Target, a PqqD family protein from the Terrabacteria group: MMKIKSGFIVRKIADQHMTVPVGERSQELHGMIGLNETGAFLWKLLEEDQTEESLVSALTLDYEVTQDQAKTSVQTFLSRLKDEGVLEDE

Starting design, a 64-residue minibinder: RRRLRRRLRRAGFSRERFERLLEEIRRAQRGDAGIARVPEEYHRIMLEMIDLLEELEREEEEEQ

Co-folded model of the target and the binder:
Amino acid sequence: MMKIKSGFIVRKIADQHMTVPVGERSQELHGMIGLNETGAFLWKLLEEDQTEESLVSALTLDYEVTQDQAKTSVQTFLSRLKDEGVLEDE
Amino acid sequence: RRRLRRRLRRAGFSRERFERLLEEIRRAQRGDAGIARVPEEYHRIMLEMIDLLEELEREEEEEQ
Repeated sequence: MMKIKSGFIVRKIADQHMTVPVGERSQELHGMIGLNETGAFLWKLLEEDQTEESLVSALTLDYEVTQDQAKTSVQTFLSRLKDEGVLEDE
Repeated sequence: RRRLRRRLRRAGFSRERFERLLEEIRRAQRGDAGIARVPEEYHRIMLEMIDLLEELEREEEEEQ
């Protein structure tokens, strides 16, 4: 199970969805992250507990992508979120 | 309103500078599942722009 740490808000500006640390998170060394529409979709889902499989399924249901394409996108996205330190420890 | 414009000028806002920032973000998002770290030197400008656009959207809703 994976989940985004609490303390981020998402604001849309132009074609970007910006994640902004607030409260306790704003005092940490978290950067601001820009997400496109697909990234914002996955981020929103990760505000609750998710698995890689549930994210892949959600992408294939809402977008015209193959399961392999969705799996690659989800794995890359999760790897980047882990690198940024924004996922809860599980 | 004048206060918001003054804040933007102090942050070095210009339409061209903001558009270049967006293009840098889009370029970084390619190949990375639509995710890009915003460089620290742009954090203030991005936050000011978000605040301004949200204020303008609120004003437009009230005028309707």

In the starting model, a short binder strand and its flanking loops made backbone hydrogen bonds with target Met32, Gly34 and Asn36. On one side, binder Ile35 sat against target Ile33, Leu35, Phe77 and Arg80. On the other, the binder's second and third helices covered a hydrophobic patch formed by target Ile13, Met18, Val20 and Met32. Salt bridges to target Arg11, Asp15, Arg80 and Glu84 bordered the site. All structures and effects on binding were computed, and none was tested by experiment.

## Candidate 1: positions 25 and 50

With Ile25→Val/Ile50→Tyr in the binder, predicted affinity fell below that of the starting design. Ile25, in the second helix, had touched target Gln16, while Ile50, in the third, lay against target Arg11 and Ile13. The candidate could not be placed reliably on the target. Valine may have been too short or tyrosine too bulky.

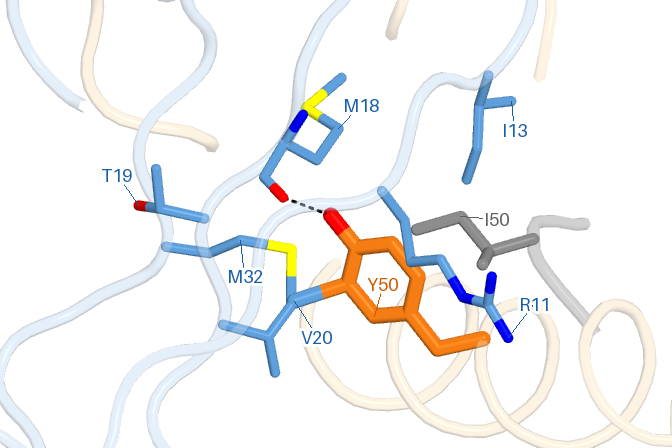
Ile50→Tyr near target Arg11, Ile13 and Val20, with the old side chain gray, the new one orange and target residues blue. Dashes in these pictures mark polar contacts in a single prediction; the text follows the consensus of the predictions, so the two can differ.

## Candidate 2: positions 34 and 46

Gly34→Leu/Met46→Tyr made the modelled interface deteriorate sharply, leaving no dependable binding arrangement. The binder's loop glycine had made a backbone hydrogen bond with target Asn36, and Met46 had nestled among target Ile13, Met18 and Met32. Glycine permits unusual backbone angles and methionine adapts to uneven surfaces, so either replacement could have spoiled the fit.

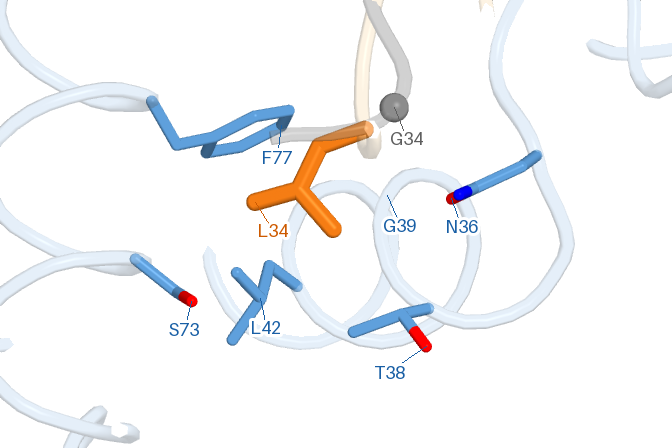
Gly34→Leu beside target Asn36, Gly39, Ser73 and Phe77.

## Candidate 3: positions 18 and 38

Phe18→Met/Val38→Ala was expected to reduce affinity. Binder Phe18 had reached from the second helix to target Ile13, and loop residue Val38 had covered target Met18 and Met32 while bonding to the latter's backbone. The new contacts were uncertain, but thinner hydrophobic coverage is a plausible cause.

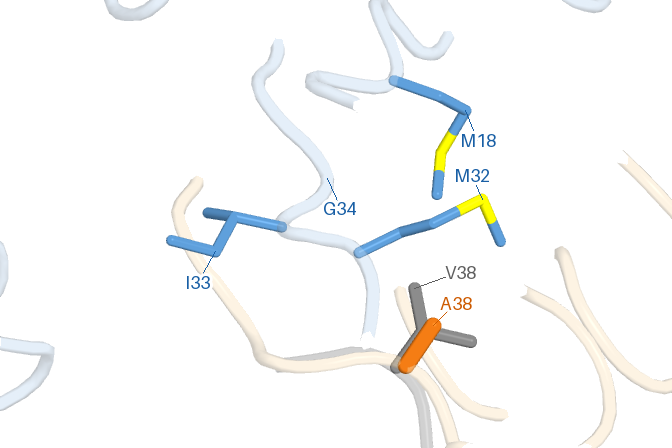
Val38→Ala with target Met18, Met32, Ile33 and Gly34.

## Candidate 4: positions 32 and 43

The modelled interface improved with Asp32→Asn/His43→Gln. In the binder's loop, Asn32 gave up a salt bridge to target Arg80 but still rested against it, and neighbouring Ala33 gained contact with target Ser73. In the third helix, Gln43 kept histidine's contacts with target Gly31 and Met32 and added a hydrogen bond to the Met32 backbone. That bond may have helped, though neither change was tried alone. Both were carried forward.

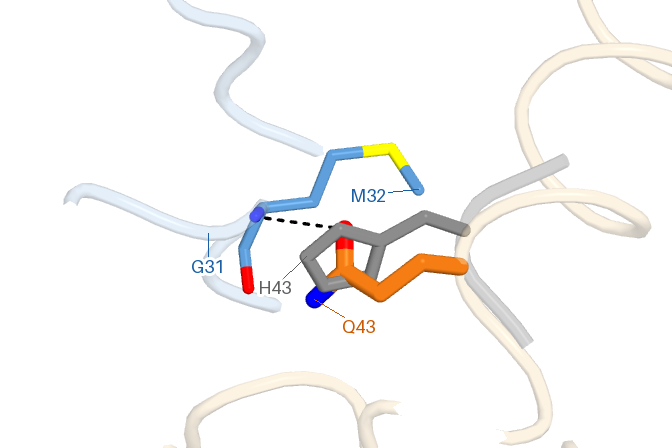
His43→Gln next to target Gly31 and Met32.

## Candidate 5: positions 29 and 57

Predicted affinity fell steeply when Gln29→Phe/Glu57→Gln was applied to the best design so far. Binder Gln29, in the second helix, had hydrogen-bonded to target Gln16 and the Gly34 backbone, while Glu57, in the third, paired with target Arg11. No trustworthy complex emerged, perhaps because phenylalanine cannot supply those hydrogen bonds and glutamine lacks the charge for a salt bridge.

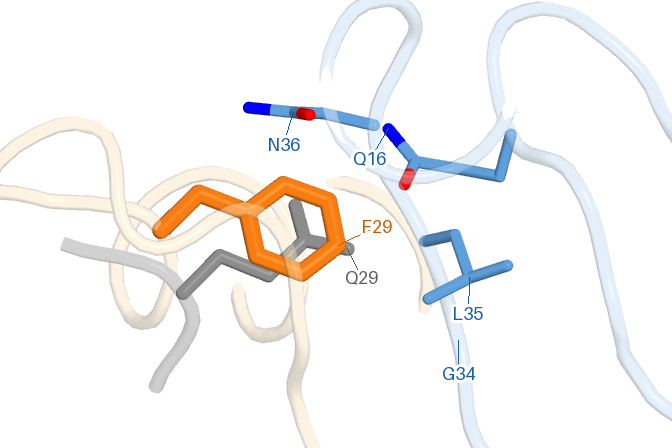
Gln29→Phe near target Gln16, Gly34, Leu35 and Asn36.

## Candidate 6: positions 36 and 37

Ala36→Asp/Arg37→Leu lowered predicted affinity and left the binder's placement unclear. In the binder strand, Ala36 had paired with the backbone of target Gly34, and Arg37 had formed a salt bridge with target Glu84. Aspartate is a poor strand former and leucine is uncharged, so both could have contributed.

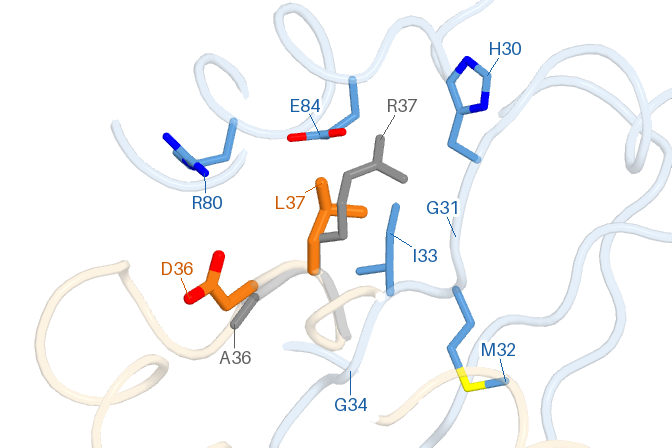
Ala36→Asp/Arg37→Leu alongside target Met32, Gly34, Arg80 and Glu84.

## Candidate 7: positions 36 and 37

Ala36→Leu/Arg37→Lys caused the modelled interface to deteriorate, and no well-defined complex was obtained. Keeping a positive charge for target Glu84 was therefore not enough in this pair. Lysine may not have matched arginine's reach and hydrogen bonding, or leucine may have crowded the strand pairing at target Gly34.

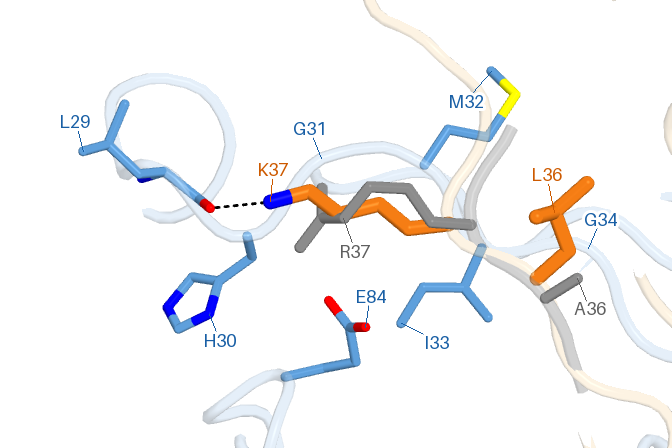
Ala36→Leu/Arg37→Lys alongside target Ile33, Gly34 and Glu84.

## Candidate 8: positions 38 and 47

Val38→Thr/Leu47→Ser was expected to reduce affinity greatly. Both original binder residues had leaned on target Met32, with Val38 also reaching Met18 and Leu47, from the third helix, reaching Val20. The candidate's position on the target was unresolved. Bringing hydroxyl groups to this oily patch probably cost them their bonds to water without offering new partners.

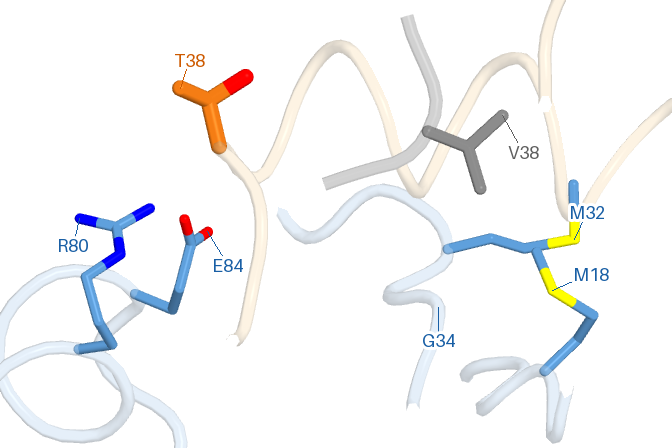
Val38→Thr, laid onto the earlier design's pose, near target Met18 and Met32.

## Candidate 9: positions 35 and 47

With Ile35→Pro/Leu47→Ala, the modelled interface deteriorated. In the binder strand, Pro35 still met target Leu35, Phe77, Arg80 and Leu81 and gained a hydrogen bond from its backbone to Arg80, but lost Ile33. Nearby, binder Ala33 came away from target Thr76 and Phe77, and binder Gly34 lost its bond to target Asn36. Ala47 lost target Val20 and only grazed Met32. The losses clustered around position 35 suggest that proline's rigid ring distorted the backbone.

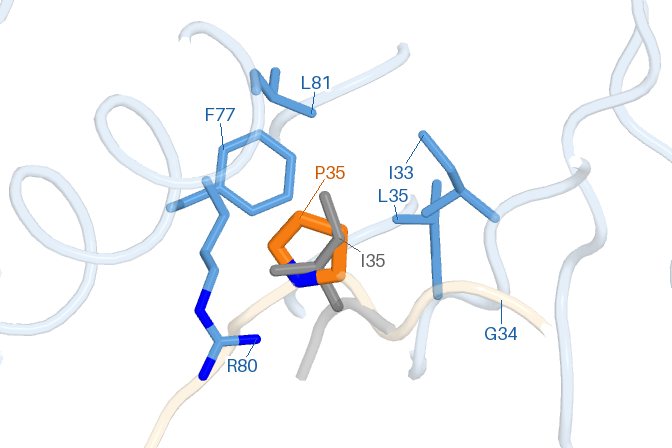
Ile35→Pro among target Ile33, Leu35, Phe77, Arg80 and Leu81.

## Candidate 10: positions 47 and 54

Leu47→Ile/Glu54→Asn left predicted affinity essentially unchanged, and the pair was not kept. Binder Ile47 held target Met32 but lost Val20, while Asn54 gave up the salt bridge to target Arg11 and merely brushed it and Ile9. Along the same helix, Gln43 lost its packing against Met32, while Ile50 picked up Val20 and Met32, possibly offsetting the losses.

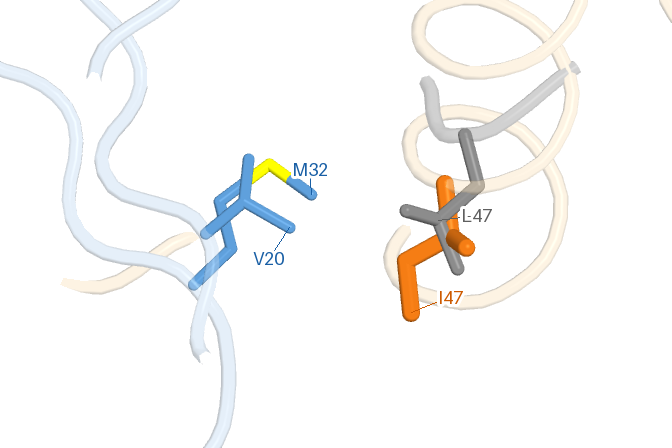
Leu47→Ile facing target Val20 and Met32.

## Candidate 11: positions 18 and 26

A large fall in predicted affinity followed Phe18→Leu/Arg26→Tyr. From the binder's second helix, Phe18 had covered target Ile13 and Arg26 had paired with target Asp15. The model settled on no convincing arrangement. A smaller hydrophobic side chain, the missing positive charge or both may have loosened this helix's hold.

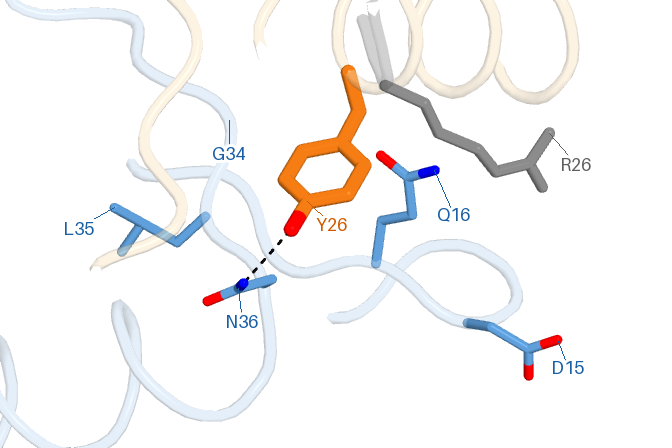
Arg26→Tyr near target Asp15 and Gln16.

## Candidate 12: positions 1 and 35

Arg1→Ser/Ile35→Val was expected to enhance affinity, and both changes entered the best design so far. Binder position 1 had no lasting target contact before or after. Val35 stayed against target Leu35, Phe77 and Arg80 but no longer reached Ile33 or Leu81. Valine, like isoleucine, is branched and suits a strand, though the contacts do not explain the gain.

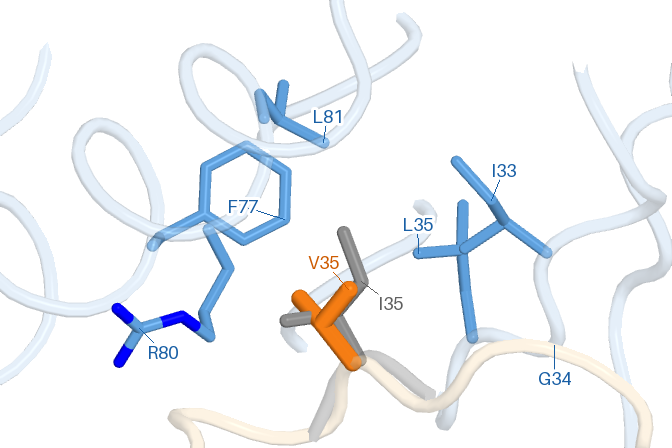
Ile35→Val among target Ile33, Leu35, Phe77, Arg80 and Leu81.

## Candidate 13: positions 14 and 47

Predicted affinity rose substantially with Ser14→Asp/Leu47→Ala, and both changes were kept. Binder loop position 14 made no consistent target contact with either side chain. Leu47 had rested on target Met32, which Ala47 scarcely reached, and binder Val38 lost target Met18. These contacts do not account for the result. Alanine may have favored the helix, or aspartate may have stabilized the arginine-rich start of the binder. Ala47's presence here also casts suspicion on proline in candidate 9, although the backgrounds differed.

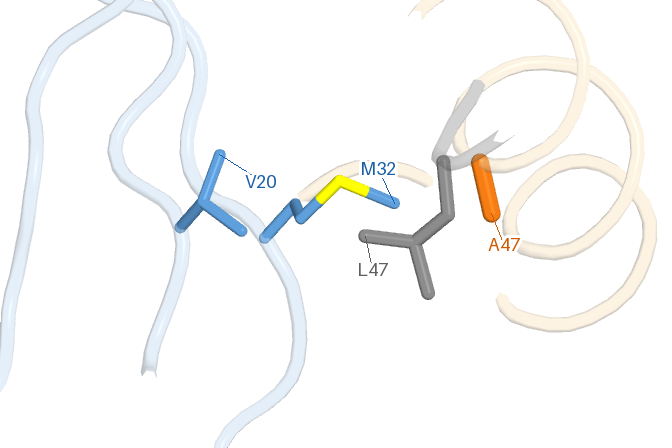
Leu47→Ala facing target Val20 and Met32.

## Candidate 14: positions 25 and 57

The modelled interface deteriorated severely with Ile25→Val/Glu57→Ile. Binder Val25 only skimmed target Gln16, where isoleucine had packed, and Ile57 lost the salt bridge to target Arg11. Binder Ala33 also lost target Ser73. New contacts, from binder Asp51 to Arg11 and from Val38 and Ile50 to target Met18, apparently did not compensate. Val25 had also featured in candidate 1, but was never tried alone.

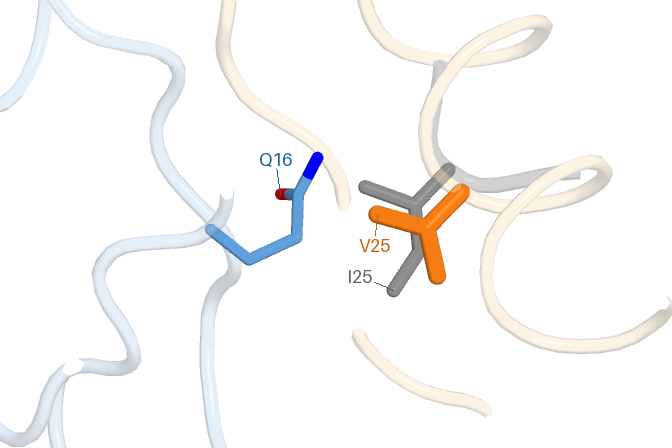
Ile25→Val beside target Gln16.

## Candidate 15: positions 32 and 57

Asn32→Asp/Glu57→Arg was expected to reduce affinity. Binder Asp32 regained its salt bridge with target Arg80, but Arg57 found no steady partner where glutamate had paired with target Arg11. Binder Ala33 and Arg37 also lost packing against target Ser73 and Glu84, respectively. Repulsion between Arg57 and Arg11 is one possible cause, and undoing the earlier change at position 32 is another.

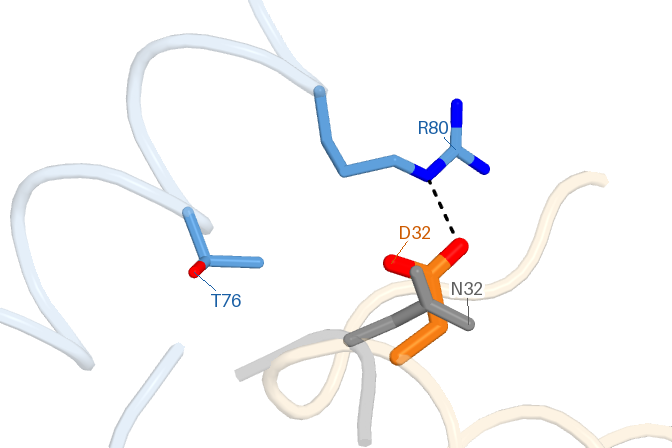
Asn32→Asp next to target Thr76 and Arg80.

## Candidate 16: positions 22 and 29

With Leu22→Tyr/Gln29→Ser, predicted affinity fell sharply and the binding geometry became uncertain. In the binder's second helix, Leu22 had lightly touched target Ala14 and Gln16, while Gln29 had linked target Gln16 and the Gly34 backbone. Serine was probably too short to make both hydrogen bonds, and tyrosine may have added crowding.

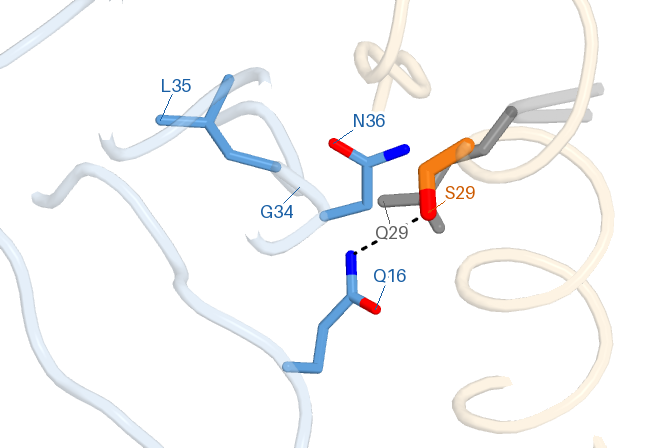
Gln29→Ser near target Gln16, Gly34, Leu35 and Asn36.

## The final design and what the target favors

Candidate 13 was the best overall, with predicted affinity far above the start and a confidently modelled interface. It carried Arg1→Ser/Ser14→Asp/Asp32→Asn/Ile35→Val/His43→Gln/Leu47→Ala.

Final sequence: SRRLRRRLRRAGFDRERFERLLEEIRRAQRGNAGVARVPEEYQRIMAEMIDLLEELEREEEEEQ

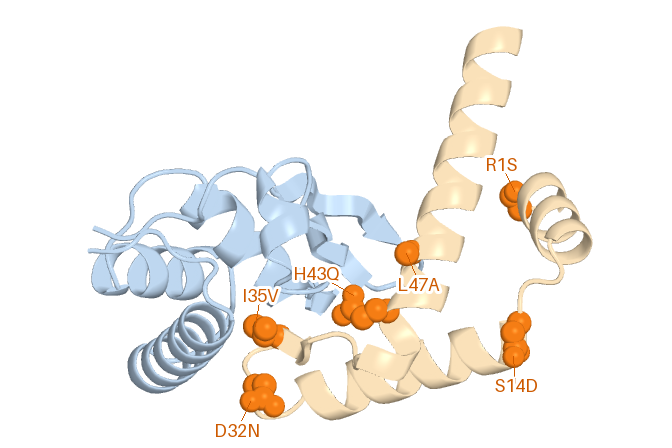
The whole final complex, with the target pale blue, the binder pale orange and side chains that differ from the start as orange spheres.

The predictions favor a binder whose Gly34, Ala36 and Val38 pair with the backbone of target Asn36, Gly34 and Met32, with a compact, branched hydrophobic residue at binder position 35 facing target Leu35 and Phe77. They favor nonpolar side chains at binder positions 18, 38, 46 and 50 over the target's Ile13, Met18 and Met32 patch, while alanine can suffice at 47. Among polar contacts, they favor glutamines at binder positions 29 and 43 to reach the target backbone, and binder Arg26, Arg37 and Glu57 opposite target Asp15, Glu84 and Arg11. A salt bridge to target Arg80 appeared dispensable.

Because changes came in pairs, these individual preferences remain inferences. On that basis, the predictions argue against proline or added bulk in and beside the binder strand, polar groups on the hydrophobic patch, shorter side chains at binder positions 25 and 29, and removing the negative charge at 57.